# Side chains at the interface: a minibinder for a Microbacterium methyltransferase

Here is our target, protein-L-isoaspartate carboxylmethyltransferase from Microbacterium, or possibly one domain of it: MPVRKLLDRQTLAQWLDEFLARGYLTGSEIRVLDQEDDQDPDTGLIVVDLSRANTISYLQPITGGEGTWKVTMEPREAVIELGAADLVNLGHEVTVLGSLLCFLESKSRILLAQAR

And here is our starting design, a minibinder of 69 residues: SLSSDEKFILRALPRLNKVYDKAKAPMEAALAADPETVKTPAYKLFSRMGKIKRILEKNFAAASKKRNQ

Computed backbone of the complex, before any changes:
Amino acid sequence: MPVRKLLDRQTLAQWLDEFLARGYLTGSEIRVLDQEDDQDPDTGLIVVDLSRANTISYLQPITGGEGTWKVTMEPREAVIELGAADLVNLGHEVTVLGSLLCFLESKSRILLAQAR
Amino acid sequence: SLSSDEKFILRALPRLNKVYDKAKAPMEAALAADPETVKTPAYKLFSRMGKIKRILEKNFAAASKKRNQ
């Protein structure tokens, strides 16, 4: 069973809420949106605005990856210049994003095991 | 007032559009010169960016319609 069929918007929203409830603090805005894939129109997409890096990012399961996930970070529209505090905060935001990827992988593997 | 999704998209979409629009003309020129351009990693990333742009636009429209009910 393809992982994408199991990863609807509601499921991803529940997982994101659970992740954030564990006390992860981030300055990044994270949203679960409808992907509206032609084949799976109810599938969700996790979108992250790394505004301190001026980078739109999104998290997706890797096709055929057995519950692994990747982040895609789009090119910047402009140069960024950061003071020390903003740079530290960006480092924290990226670390939280990595933790979110690990969390999503764990949840995905459990879901796939249950669907077998 | 605007939903959280609308506020997010209003901030994110213009930045994505600037990046996408900047890449669009060179990519279209590459396609015209060589149809095999569709198989390159650069085109696949560009095409993916266009899909995300469309997703943001559709989500904004849906949220705006819901707000106006």

Let's walk across the site. The target's strands offer a hydrophobic surface made of L33, L45, V47, I56 and Y58. Around it lie charges: E29, R31 and D49 on strands, R9 on a helix, and E36, E74 and E77 in loops. The binder meets this surface with its first and third helices.

All the structures here are computed, as is every verdict on whether binding rises, falls or holds; nothing is measured. Each trial makes one or two substitutions in the best design so far, which we'll call the parent sequence.

## Trial 1: I52T

When I52T is modeled, the complex with the target is destabilized. In the parent sequence, I52 on helix 3 rests against the target's Y58. Threonine is smaller and more polar, so it probably covers that ring less well, but the variant cannot be placed reliably enough to check. We keep isoleucine.

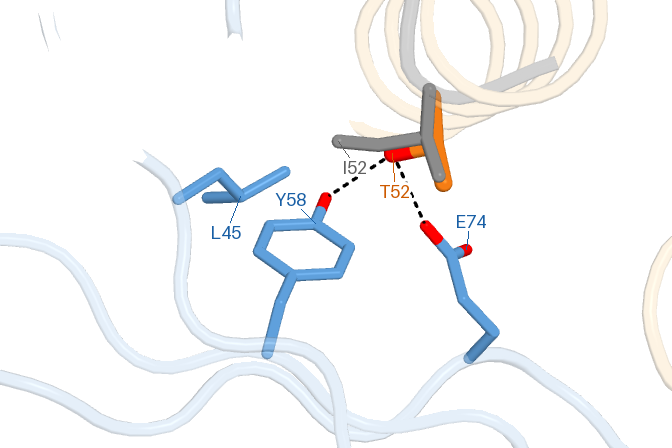
I52T is shown with the old side chain in gray, the new one in orange, and target residues L45, Y58 and E74 in blue. Dashes in these pictures mark polar contacts in a single prediction; the text goes by what most predictions agree on, which may be fewer bonds.

## Trial 2: D5P and K51L

After D5P and K51L, the binder is predicted to hold the target more loosely than the parent sequence does. D5, on helix 1, forms salt bridges with the target's R9 and R31, while K51, on helix 3, pairs with its D37. Both binder charges disappear, and proline may also disturb the helix. With no trustworthy structure and two changes at once, we cannot apportion blame. Neither is kept.

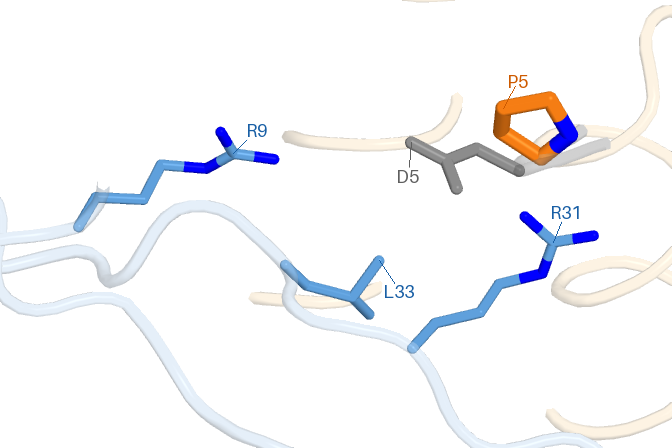
D5P is shown beside target residues R9, R31 and L33.

## Trial 3: I52L

Set against the parent sequence, the I52L variant is superior in computed binding. Leucine keeps the contact with the target's Y58 and also reaches its E74, while the binder's M49 now meets the target's P75. Leucine and isoleucine are isomers, so the gain plausibly comes from shape, with the branch sitting one carbon farther from the backbone. We carry I52L forward.

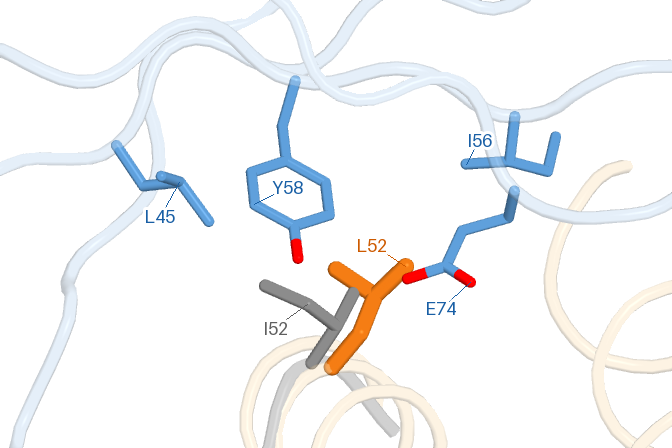
I52L appears among target residues L45, I56, Y58 and E74.

## Trial 4: R15W and L45R

Together, the binder substitutions R15W and L45R compromise predicted affinity. R15, on helix 1, makes a salt bridge to the target's D49 and a hydrogen bond to its N54. Tryptophan trades these for packing against the target's T55 and I56. On helix 3, position 45 touches the target's P75 as either leucine or arginine, but the contacts that arrived with I52L vanish. Either substitution could be responsible, and we drop both.

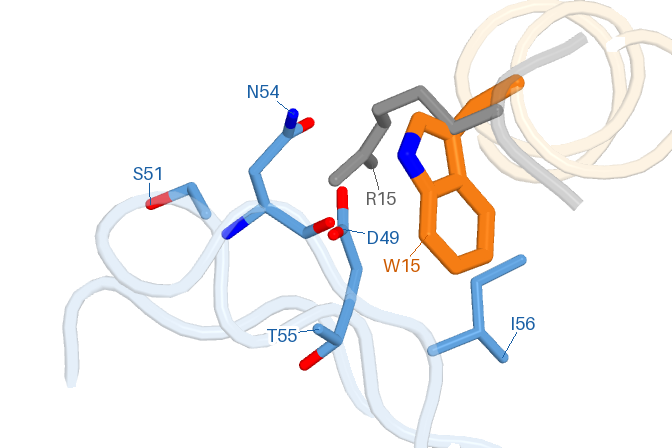
R15W is drawn with target residues D49, S51, N54, T55 and I56.

## Trial 5: R15Y and N59Y

Predicted binding with R15Y and N59Y trails far behind that of the parent sequence. Tyrosine cannot reproduce R15's salt bridge to the target's D49. Meanwhile N59, on helix 3, lies against the target's L33 and D34 and hydrogen-bonds to the D34 backbone, where a large ring may fit poorly. That is conjecture, because the variant's placement is uncertain. The parent sequence stands.

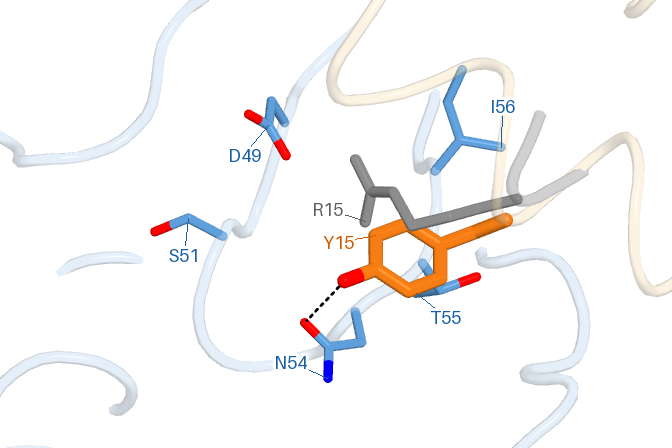
R15Y is drawn with target residues D49, S51, N54, T55 and I56.

## Trial 6: K18Q and K22R

When we model K18Q and K22R, the complex is less stable. Both sit on helix 1 near the target's E77. Glutamine at 18 still touches that glutamate, and arginine at 22 forms a salt bridge where lysine only grazed it. On paper that looks attractive, so the contacts don't explain the loss. We retain both lysines.

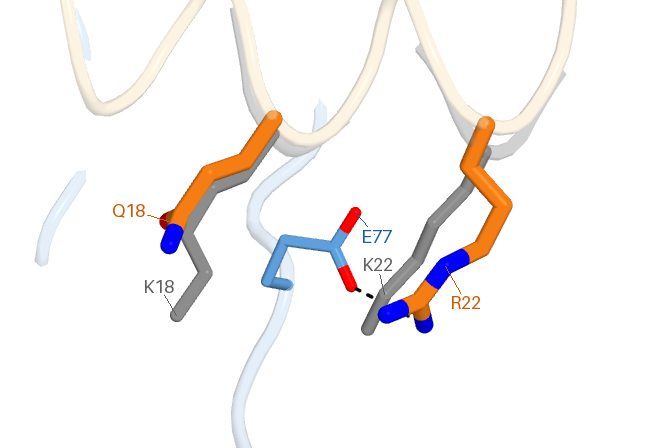
K18Q and K22R are shown with the target's E77.

## Trial 7: R15L

After R15L, we expect a looser hold on the target than the parent sequence has. Leucine leans on the target's N54 but can neither hydrogen-bond to it nor pair with its D49. The binder's L52 and L16-facing helix partner are unchanged in sequence, and L52 and L56 gain contact with the target's I56, without rescuing the result. Because this substitution comes alone, it suggests that arginine's polar contacts matter. R15 stays.

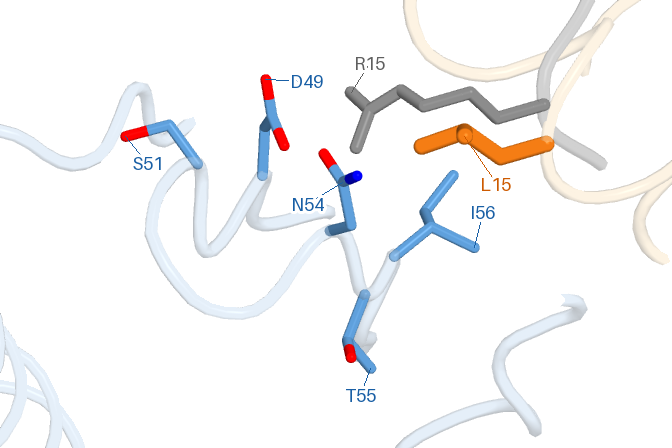
R15L appears beside target residues D49, S51, N54, T55 and I56.

## Trial 8: A12Y

Compared with the parent sequence, A12Y is inferior in modeled binding. Alanine, on helix 1, touches only the target's I56. Tyrosine also reaches target residues V47 and D49 and hydrogen-bonds to the backbone of S57. However, the binder's F8, M49 and L52 lose touch with the target's V48, P75 and E74, respectively. The ring may win its own contacts at the expense of the wider fit. We set it aside.

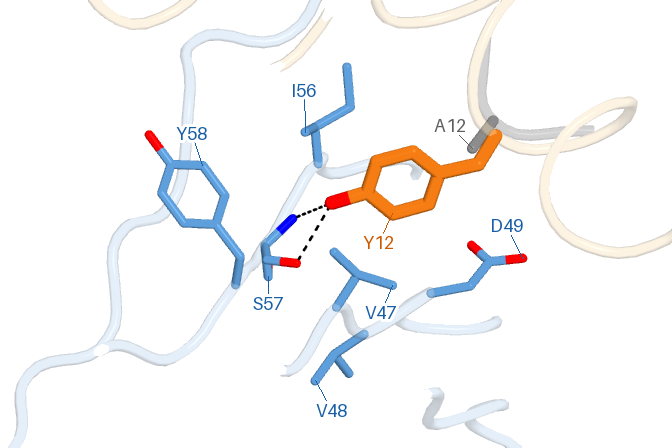
A12Y is shown with target residues V47, V48, D49, I56, S57 and Y58.

## Trial 9: M49W

The M49W substitution lowers computed affinity. On helix 3, tryptophan preserves methionine's packing against the target's P75 and adds a hydrogen bond to its E74, but the binder's L52 loses contact with that same glutamate. Perhaps a rigid indole suits this loop less well than a flexible chain does. Methionine remains.

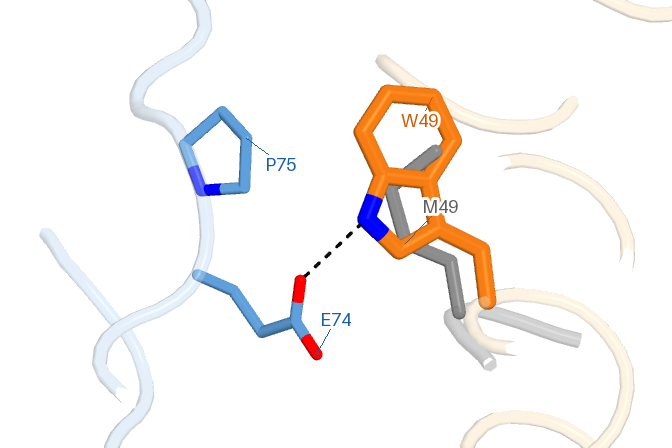
M49W is drawn next to the target's E74 and P75.

## Trial 10: A12L

Predicted binding by the A12L variant surpasses that of the parent sequence. Leucine keeps alanine's contact with the target's I56 and extends to its D49. The binder's F8 gives up the target's V48 and D49, but R15 now settles against target residues I56 and E77. Unlike tyrosine, leucine leaves the helix 3 contacts intact, so it seems to fill the space without crowding. A12L joins the parent sequence.

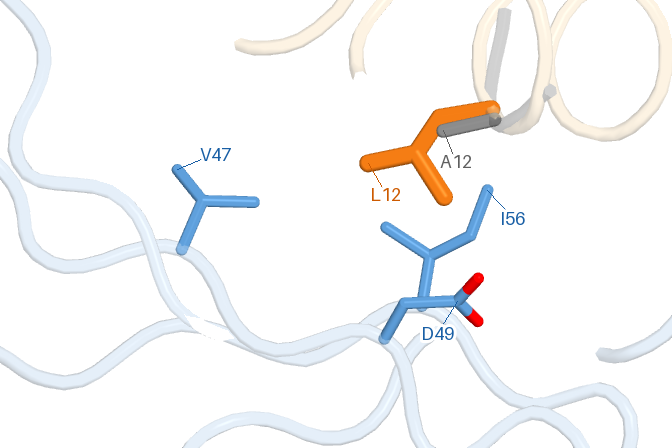
A12L appears with target residues V47, D49 and I56.

## Trial 11: S4E and L45V

When S4E and L45V are modeled in the binder, the complex is stabilized. In the current parent sequence, the binder's L45 has no consistent partner, whereas valine rests on the target's P75. On helix 1, serine's hydrogen bond to the target's R31 gives way to a glutamate near its E29, hardly an obvious benefit. The binder's R11, though, no longer sits close to the like-charged R31. Better packing or reduced repulsion could explain the gain, but neither substitution is tested alone. Both go forward.

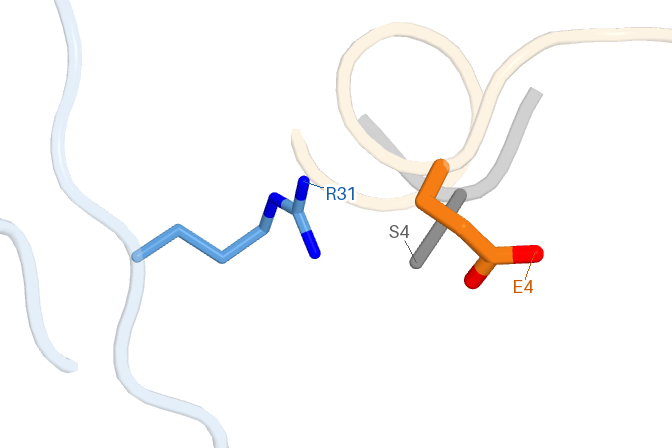
S4E is shown beside the target's R31.

## Trial 12: R15Q

With R15Q, the binder's predicted grip is looser than that of the parent sequence. Arginine bonds to the target's D49 and N54 and lies along its I56 and E77; the shorter, neutral glutamine only brushes this region. The binder's R11 takes over the salt bridge to D49, apparently without making up the difference. Polarity alone seems insufficient, so we keep arginine.

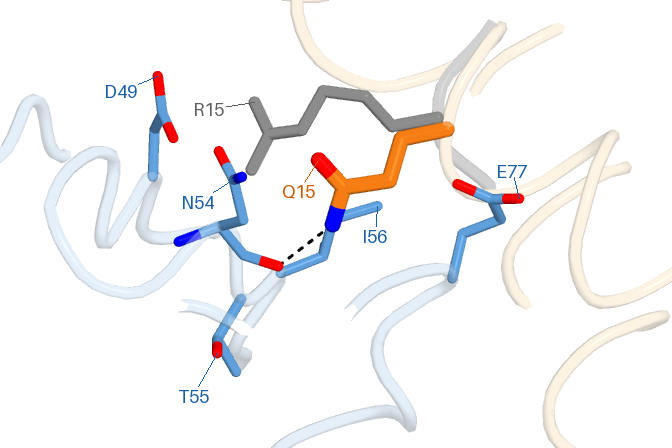
R15Q is drawn with target residues D49, N54, T55, I56 and E77.

## Trial 13: F8R and L12M

Set beside the parent sequence, the variant with F8R and L12M is far inferior in computed binding. F8, on helix 1, spreads across the target's E29, R31 and V47. Arginine pairs with E29, but leaves V47 and brings positive charge close to R31. Methionine at 12 keeps leucine's partners and adds V47. Elsewhere, the binder's D5 loses the target's R9, and L52 loses the target's E74. Removing the aromatic ring is a plausible cause, though we can't separate the two changes. We discard both.

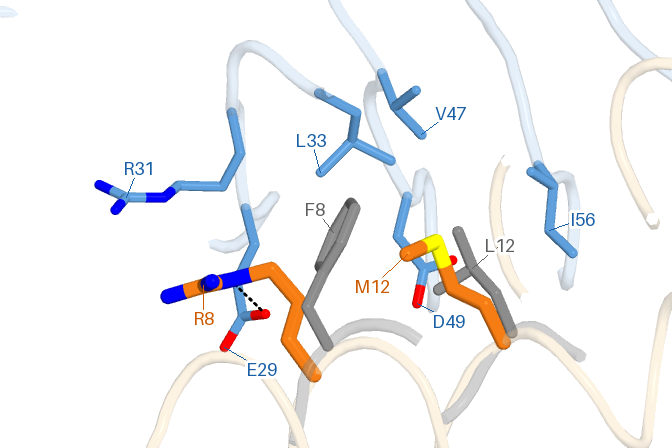
F8R and L12M appear with target residues E29, R31, L33, V47, D49 and I56.

## Trial 14: L16Y

The L16Y substitution compromises expected affinity. Leucine, on helix 1, only skims the target's I56, while tyrosine presses on both I56 and the target's E74. Once again the binder's L52 loses E74, so the ring may be displacing a useful contact with its own. We stay with leucine.

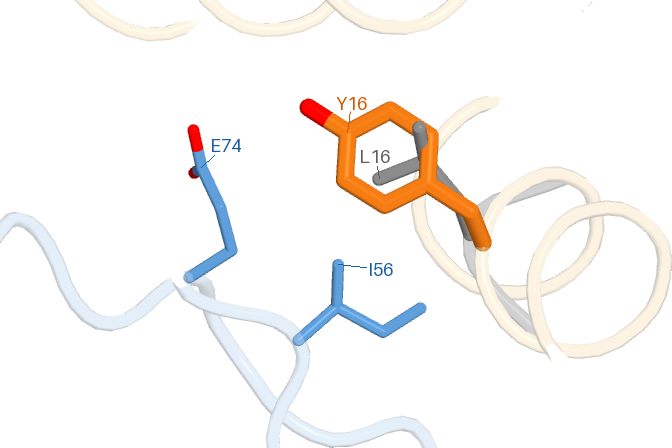
L16Y is shown with the target's I56 and E74.

## Trial 15: G50A

Modeled binding by the G50A variant resembles that of the parent sequence. Neither residue at this helix 3 position makes lasting contact with the target. Alanine generally favors helices, and the binder's K51 gains a salt bridge to the target's D37, but no clear advantage follows. Glycine stays.

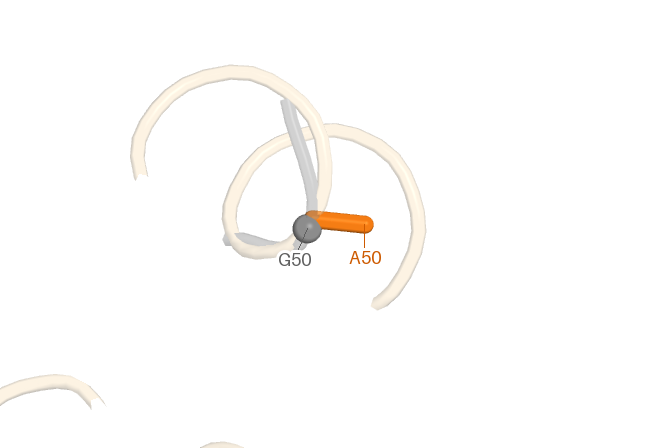
G50A is shown with no target residue near enough to draw.

## Trial 16: E4D

When E4D is modeled, the complex is essentially unaffected. The shorter aspartate avoids glutamate's closeness to the target's E29, yet scarcely reaches its R31. The length of this acidic side chain seems to matter little, and we keep E4.

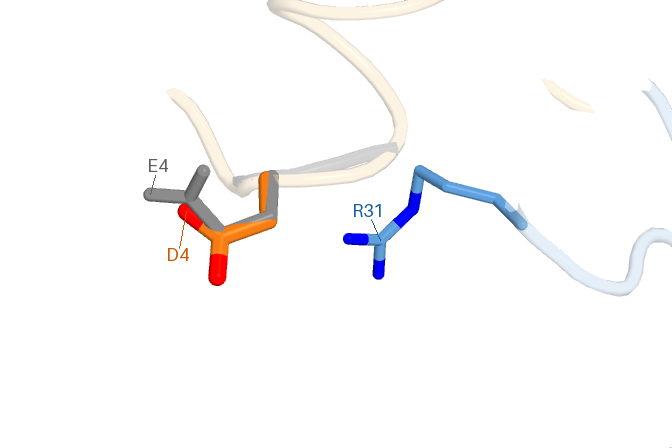
E4D is drawn beside the target's R31.

## Trial 17: L12F

After L12F, the binder is predicted to hold on far more loosely than the parent sequence does. Phenylalanine retains the target's D49 and I56 and adds its V47. But the binder's R15, one helical turn away, loses its hydrogen bond to the target's N54 and its packing on target residues I56 and E77. As with tyrosine, a ring here appears to disrupt other contacts. Leucine remains.

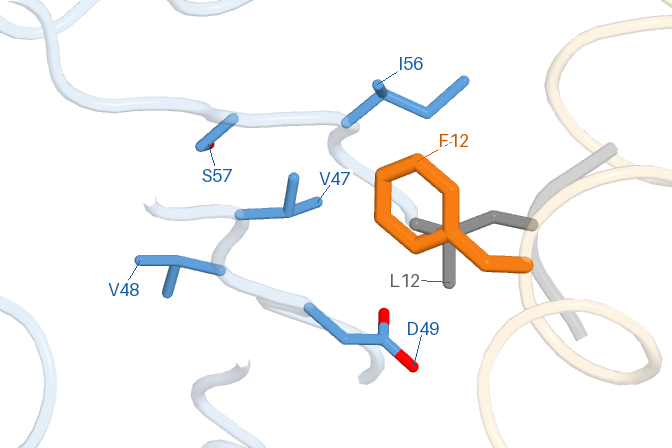
L12F appears among target residues V47, V48, D49, I56 and S57.

## The design with S4E, A12L, L45V and I52L

The best design in the series has a confidently modeled interface and far better predicted binding than the start. Here is its sequence: SLSEDEKFILRLLPRLNKVYDKAKAPMEAALAADPETVKTPAYKVFSRMGKLKRILEKNFAAASKKRNQ

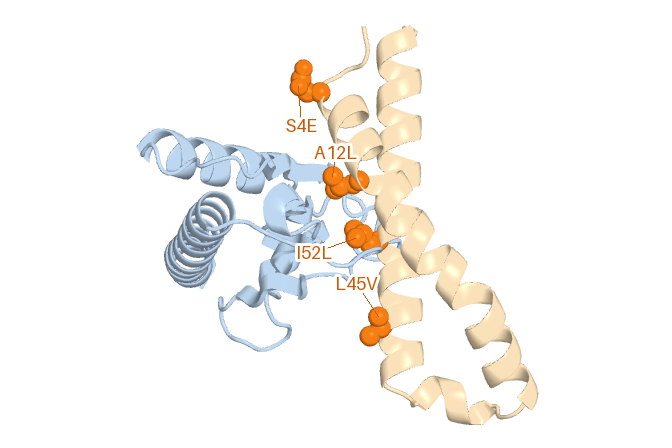
The whole final complex is shown with the target in pale blue, the binder in pale orange, and side chains that differ from the start as orange spheres.

So what does this target want? On helix 1, the predictions favor phenylalanine at 8, over the target's V47, and a medium-sized aliphatic residue, leucine, at 12, over its I56. Around them go complementary charges: D5 for the target's R9 and R31, R11 for its E29, and R15 for its D49 and N54. Of these charges, R15 has the firmest support, since both leucine and glutamine fall short when tried alone.

On helix 3, they favor leucine at 52 against the target's Y58 and E74, with V45 and M49 against its P75, and N59 at its D34 backbone. Bear in mind that the evidence for binder positions 5, 8, 45 and 59 comes from paired substitutions.

The predictions discourage aromatic rings at binder positions 12, 16 and 49, threonine at 52, and giving up arginine at 15. They favor side chains that fill the available space while leaving the key contacts of their neighbors in place.